Student: The target is a rhodanese-like domain-containing protein from Flavobacteriales: MKQITPQELKAKIDNKEDFELIDVREIYEYEDYNINGKHIPLGEVMNNLDKIDTSKPVIFCCNSGKKSRAITIAVTKKLNSDNIYSLVGGVTNYYTEIEA

The starting minibinder is: QITLARYNNLKEIILALFEYYLEQGIDEMPTLDDFYDFFDVDPDPPPPPPPGPDPDVLTEAELYQRIEAFWELLREEWRRRKRRQ

Predicted complex (target, then binder):
Amino acid sequence: MKQITPQELKAKIDNKEDFELIDVREIYEYEDYNINGKHIPLGEVMNNLDKIDTSKPVIFCCNSGKKSRAITIAVTKKLNSDNIYSLVGGVTNYYTEIEA
Amino acid sequence: QITLARYNNLKEIILALFEYYLEQGIDEMPTLDDFYDFFDVDPDPPPPPPPGPDPDVLTEAELYQRIEAFWELLREEWRRRKRRQ
Repeated sequence: MKQITPQELKAKIDNKEDFELIDVREIYEYEDYNINGKHIPLGEVMNNLDKIDTSKPVIFCCNSGKKSRAITIAVTKKLNSDNIYSLVGGVTNYYTEIEA
Repeated sequence: QITLARYNNLKEIILALFEYYLEQGIDEMPTLDDFYDFFDVDPDPPPPPPPGPDPDVLTEAELYQRIEAFWELLREEWRRRKRRQ
């Protein structure tokens, strides 16, 4: 299972790289704070695989990284793709290390 | 409330994580509290509501029962497979 650090994600954003960030948290968590990812709640991802473009890096994020590791594993296996990543430490770690 | 379809999607994701950890030899089994968090439910649930009439929607009581049964089954399977490895 592949992972990406907050610093690596920041670099992709700053370099205007083509990637897809998917936030799998619930709507109330996403609306409170997010880093401008596409929002697909965890329980809806498997019904929305057609909305995930693996021709570019796909990065899943949640609050702490636990749920995003699980969905990264599941979708990697389901789509047989090596282009899927989990954000280490989730949006919480991104905020504290990048934006704070 | 949660639909049965959403429950099954979350269950599939947890099963994928479980099999991955076994394959990698990672000695880490999620706790019941981790399961509650995964399903976005409170570990200390309120009194159950009356059963709903819709068979495609789980009541909170049904959801908690299914989560706990699923966790117990995976915990027993985890212990069994770890002894074989």

All structures and binding outcomes here are computed predictions, not measurements.

In the opening round, the binder gets R6->N and I13->S. Is a gain, a loss or no change predicted?

Tutor: A large loss. In the binder's first helix, R6 forms a salt bridge with target E26, and I13 sits against target L42, M46, A70 and I71. The variant has no reliable pose. A small polar serine probably suits that hydrophobic patch poorly, though both substitutions could contribute.

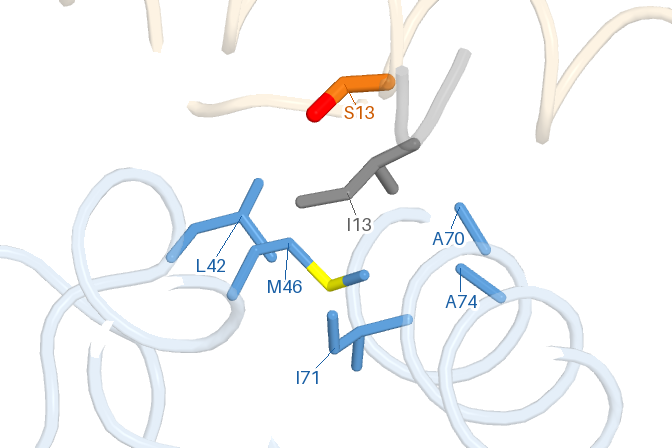
I13->S, overlaid on the earlier pose by target L42, M46, A70, I71 and A74, with the old side chain gray, the new orange and the target blue. Throughout, dashed lines are the polar contacts of just the one model drawn; a bond that most other predictions lack is treated as absent in the text.

Student: Is the target expected to be bound less tightly after R6->A and N9->Q?

Tutor: Yes, less tightly. Alanine gives up the bridge to target E26, and Q9 lacks N9's hydrogen bond to the backbone of target G43. Binder D37 and D40 also lose contacts, so the cause is hard to assign.

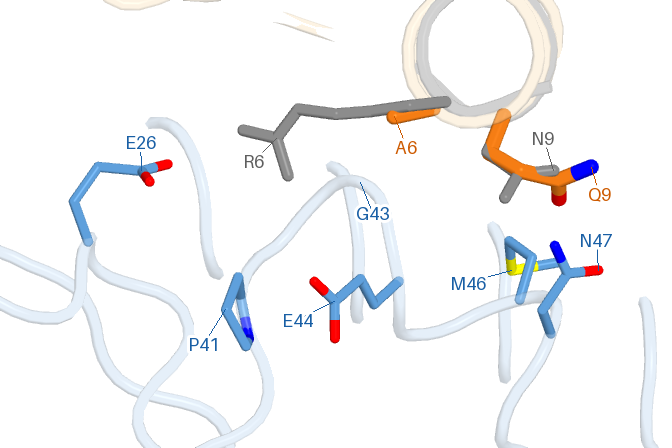
R6->A and N9->Q near target E26, G43, M46 and N47.

Student: Does F38->I make a tighter or a looser binder in the model?

Tutor: Tighter, and it becomes the baseline. F38, in the second helix, rests on target L42, K67 and A70, which isoleucine only grazes. Binder D40 replaces D37 in a salt bridge with target K67, and binder E12 reaches target M46, although binder Y20 loses a hydrogen bond. The smaller side chain may let the helices settle better.

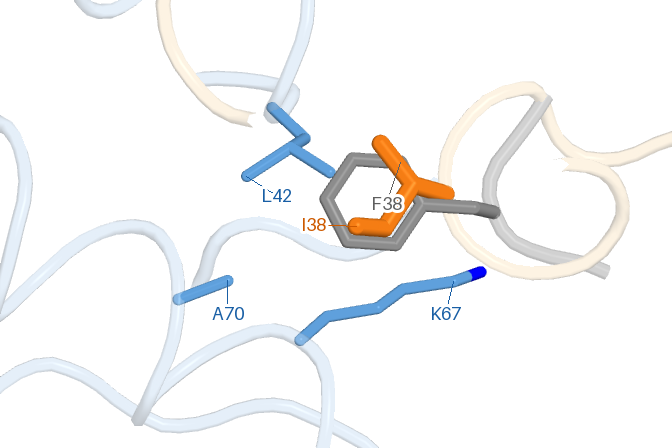
F38->I beside target L42, K67 and A70.

Student: Any predicted binding penalty from I38->A with D40->E?

Tutor: Yes, a large one, so the baseline stays. A38 only brushes target L42. In the binder's loop, E40 loses the bridge to target K67 while remaining near the negative target E26. Too little bulk at 38 or uncompensated repulsion at 40 could be responsible.

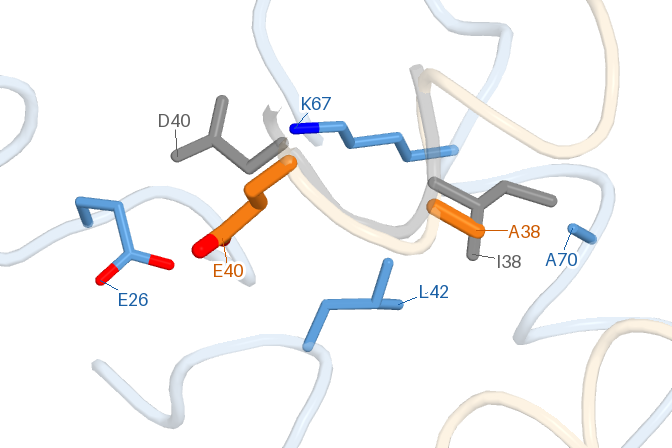
I38->A and D40->E with target E26, L42, K67 and A70.

Student: Suppose I claim that Y7->F improves predicted binding. Do you agree?

Tutor: I disagree; it's about equal, and Y7 stays. Neither ring makes a lasting target contact from this first-helix position, so the hydroxyl appears dispensable. Binder L17 slips off target A70 without evident cost.

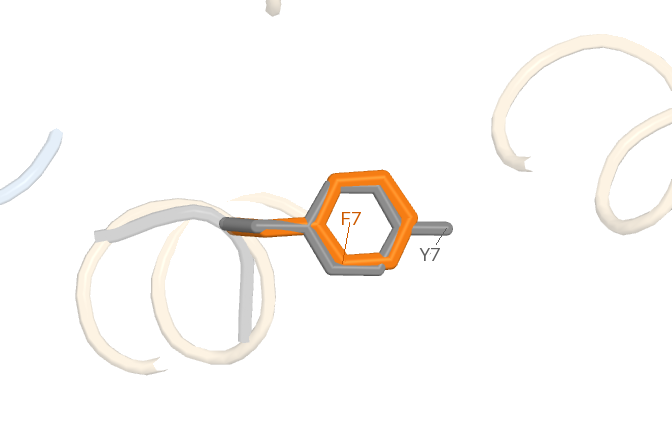
Y7->F, with no target residue close enough to draw.

Student: What does the model give for N9->Q alone: gain, loss or no change?

Tutor: A loss. N9 hydrogen-bonds to the backbone of target G43 and touches target M46, while Q9 trades both for contact with target N47. One extra methylene apparently puts the amide out of register. This could also account for the setback alongside R6->A.

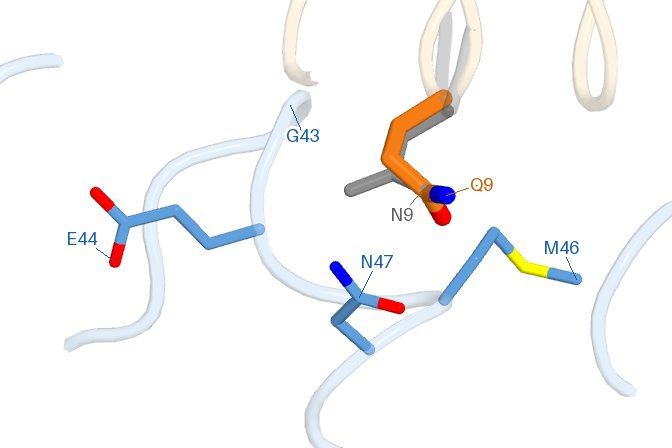
N9->Q among target G43, E44, M46 and N47.

Student: Will the modelled grip on the target weaken after Y20->I?

Tutor: Yes, greatly. Y20, further along the first helix, lies against target M1 and I73, and with isoleucine the model finds no dependable pose. Hydrophobicity alone seems insufficient; the ring's reach and flat face probably matter.

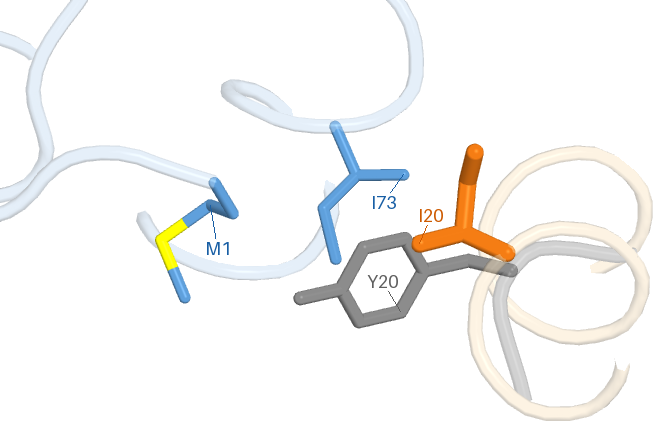
Y20->I beside target M1 and I73.

Student: With I13->A and D37->W, is predicted binding tighter or looser than the baseline's?

Tutor: Much looser, with no trustworthy placement. Alanine can hardly cover what I13 does: target L42, M46, A70, I71 and A74. Tryptophan adds bulk where D37, in the second helix, makes a backbone hydrogen bond with target K67. Their effects can't be separated.

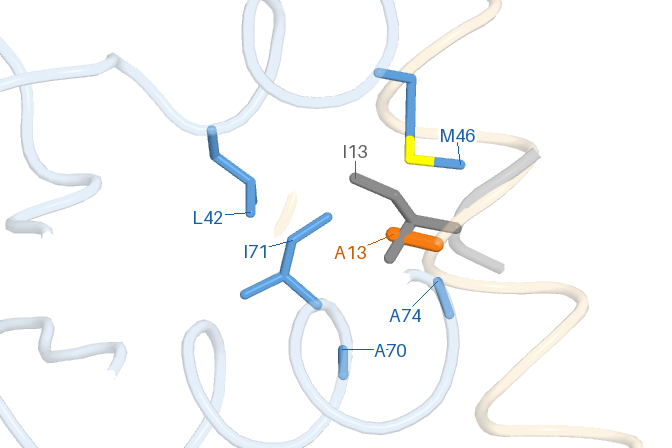
I13->A facing target L42, M46, A70, I71 and A74.

Student: Do I13->F, Y20->W and D34->P carry a predicted penalty?

Tutor: A heavy one, and the pose is uncertain. Larger rings may crowd the sites of I13 and Y20. Proline removes D34's salt bridge to target K66 and could distort the second helix. Any of these might be enough.

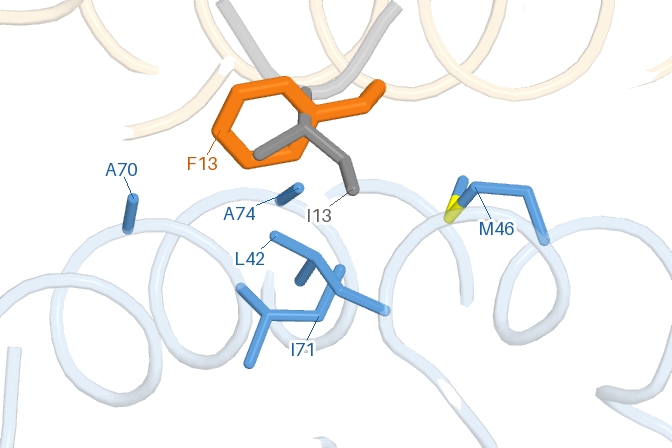
I13->F with target L42, M46, A70, I71 and A74.

Student: My claim this round is that D34->N binds better in the model. Agreed?

Tutor: No, it binds worse. Asparagine has nearly aspartate's shape but no charge, and the bridge to target K66 vanishes with nothing in its place. That suggests the negative charge is what counts.

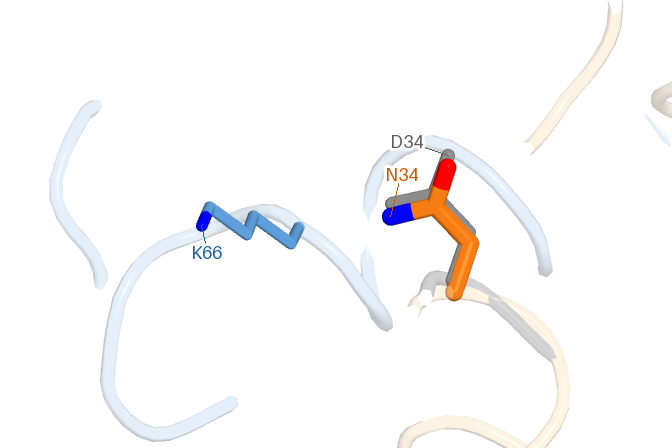
D34->N near target K66.

Student: Should I expect a gain, a loss or no change from I13->M?

Tutor: A large predicted loss. Methionine keeps I13's contacts except target M46, and binder D40 loses its bridge to target K67. Those changes look modest for such a drop. Perhaps the patch needs isoleucine's compact, branched shape more than a flexible chain.

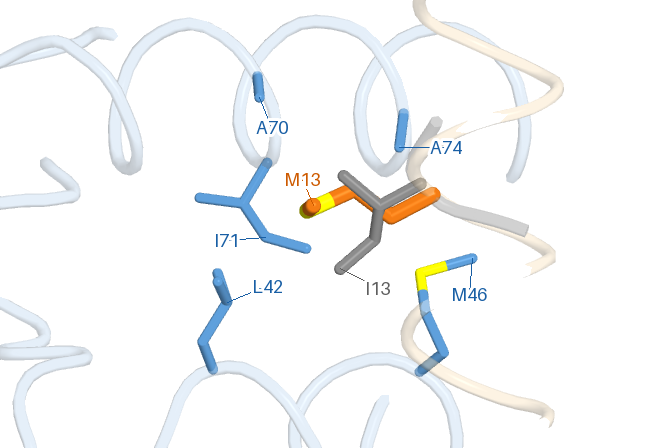
I13->M against target L42, M46, A70, I71 and A74.

Student: Is the target held less tightly in the prediction for L17->K?

Tutor: Yes. L17, a helical turn beyond I13, rests on target A70, whereas lysine only skims target A70 and I73. Binder Y20 regains its hydrogen bond, but binder D40 loses its bridge. A charge is probably unwelcome beside this nonpolar surface.

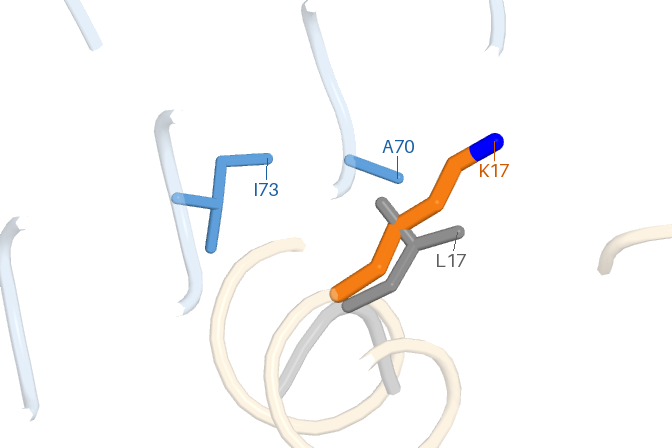
L17->K near target A70 and I73.

Student: Do E12->R, E19->K and D40->S give tighter or looser modelled binding?

Tutor: Far looser. In the first helix, E12 pairs with target K78, and arginine turns that attraction into repulsion. Position 19 stays in faint contact with target K77, now with a like charge. S40 has only a hydrogen bond to target K67 in place of a bridge. All three make the binder more positive against target lysines, a plausible shared cause.

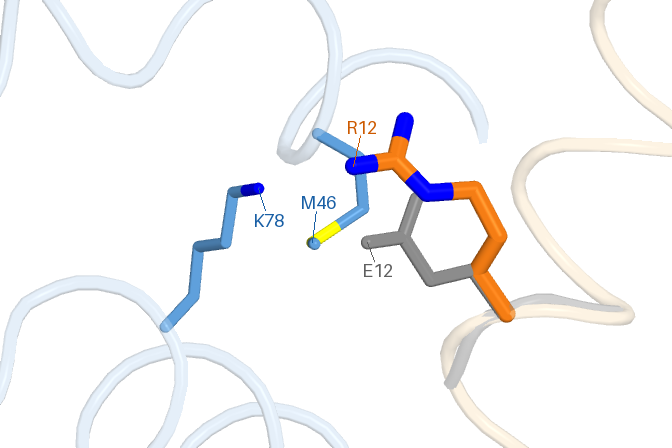
E12->R beside target M46 and K78.

Student: Is a penalty computed for E12->G, Y20->E and D34->E?

Tutor: Yes, a severe one. G12 abandons target M46 and K78, and may loosen the helix. E20 keeps target I73 but loses M1. E34 hardly reaches target K66, hinting that length matters as well as charge. Binder I13 also sheds contacts, so no single substitution can be blamed.

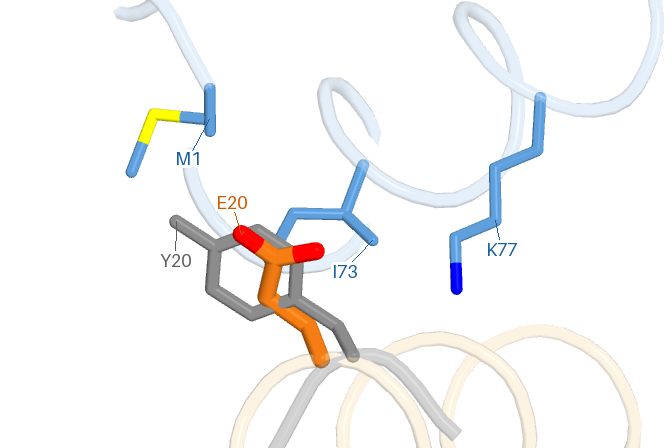
Y20->E with target M1, I73 and K77.

Student: Say I claim better predicted binding for A16->V, E19->V and D40->G. Agree or disagree?

Tutor: Disagree; it's far worse. A16 sits against target A74, and valine adds contact with target K77. V19 still just grazes that lysine, and G40 loses the bridge to target K67. Binder N9, E12 and Y20 all lose packing, so V16 may be wedging the first helix away, though it isn't tested alone.

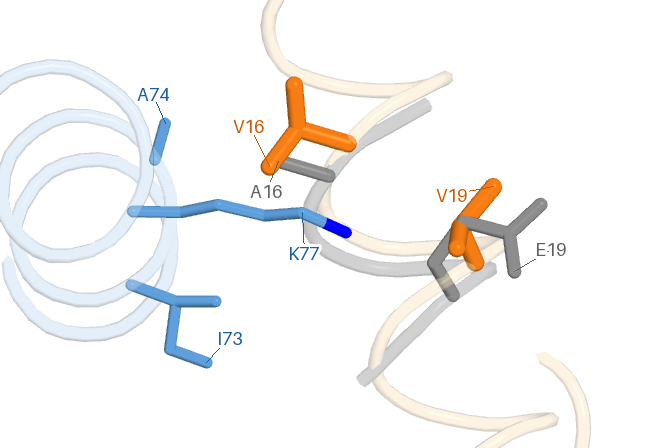
A16->V and E19->V near target I73, A74 and K77.

Student: For R6->Q with T59->S, is the prediction a gain, a loss or no change?

Tutor: A gain, and both enter the baseline. Q6 exchanges arginine's bridge to target E26 for a hydrogen bond with target E44, so that bridge is evidently not essential. Loop position 59 has no stable target contact either way, and binder D37 loses its backbone hydrogen bond. The contacts don't clearly explain the gain or divide the credit.

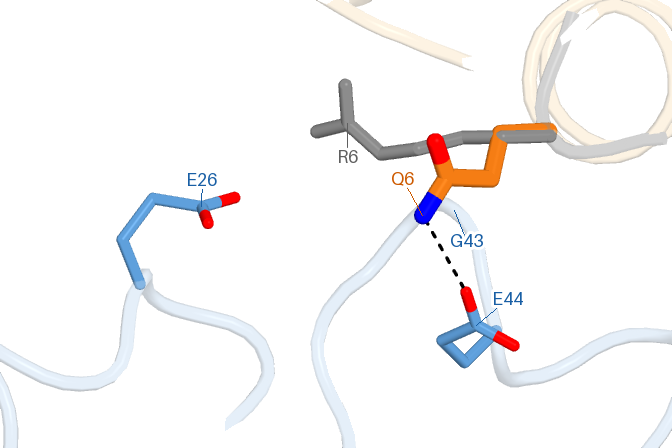
R6->Q near target E26, G43 and E44.

Student: Does predicted binding weaken after A5->Q, Y21->D and L22->F?

Tutor: No, it tightens, and all three are kept. None of the old first-helix residues contacts the target steadily. Now D21 forms a salt bridge with target R69, Q5 brushes target N47, and F22 stays clear. Binder D37 also recovers its backbone hydrogen bond. The new bridge is a likely contributor, but it isn't isolated.

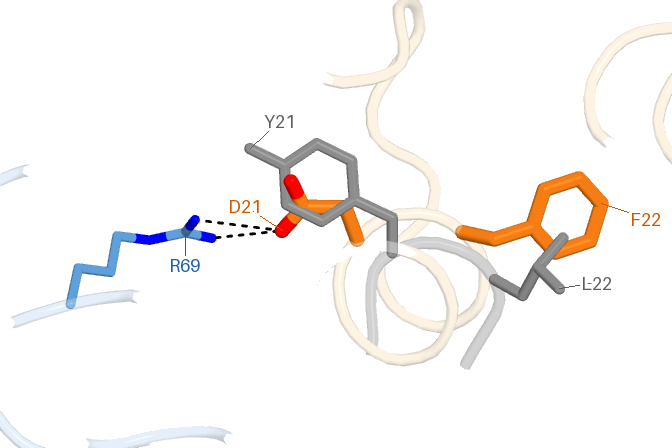
Y21->D and L22->F with target R69.

Student: Which design is best overall?

Tutor: That last one, carrying A5->Q, R6->Q, Y21->D, L22->F, F38->I and T59->S. It has a confidently modelled interface and is predicted to bind far better than the start: QITLQQYNNLKEIILALFEYDFEQGIDEMPTLDDFYDIFDVDPDPPPPPPPGPDPDVLSEAELYQRIEAFWELLREEWRRRKRRQ

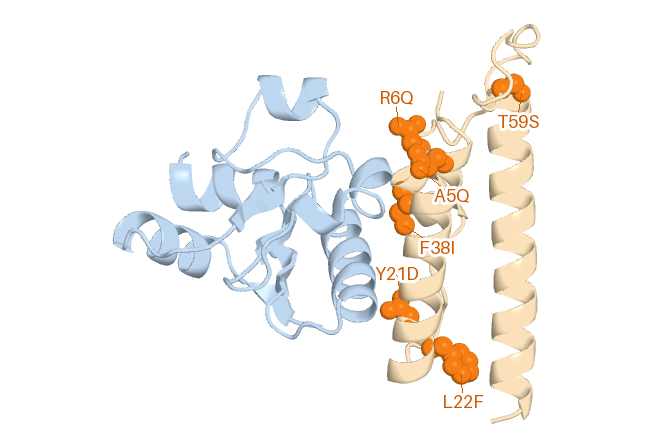
The final complex, target pale blue and binder pale orange, with side chains changed from the start as orange spheres.

Student: So what does this target want from a binder?

Tutor: The predictions favor a closely fitted first helix. Binder I13 covers the hydrophobic patch of target L42, M46, A70, I71 and A74, flanked by L10 and a small A16. Binder N9 offers a short amide to the backbone of target G43, and Y20 lays its ring against target M1 and I73. In the second helix, isoleucine is preferred to phenylalanine at 38.

Around that core, they favor acidic side chains facing the target's positive ones: binder E12 with target K78, D21 with R69, and D34 with K66. Binder D40 is less clear: it ends near target E26 without its salt bridge, yet every variant replacing it does much worse, always alongside other substitutions.

They argue against replacing I13 or Y20, even with other hydrophobic residues, lengthening N9, neutralizing D34, or putting positive charge at 17 or opposite the target's lysines.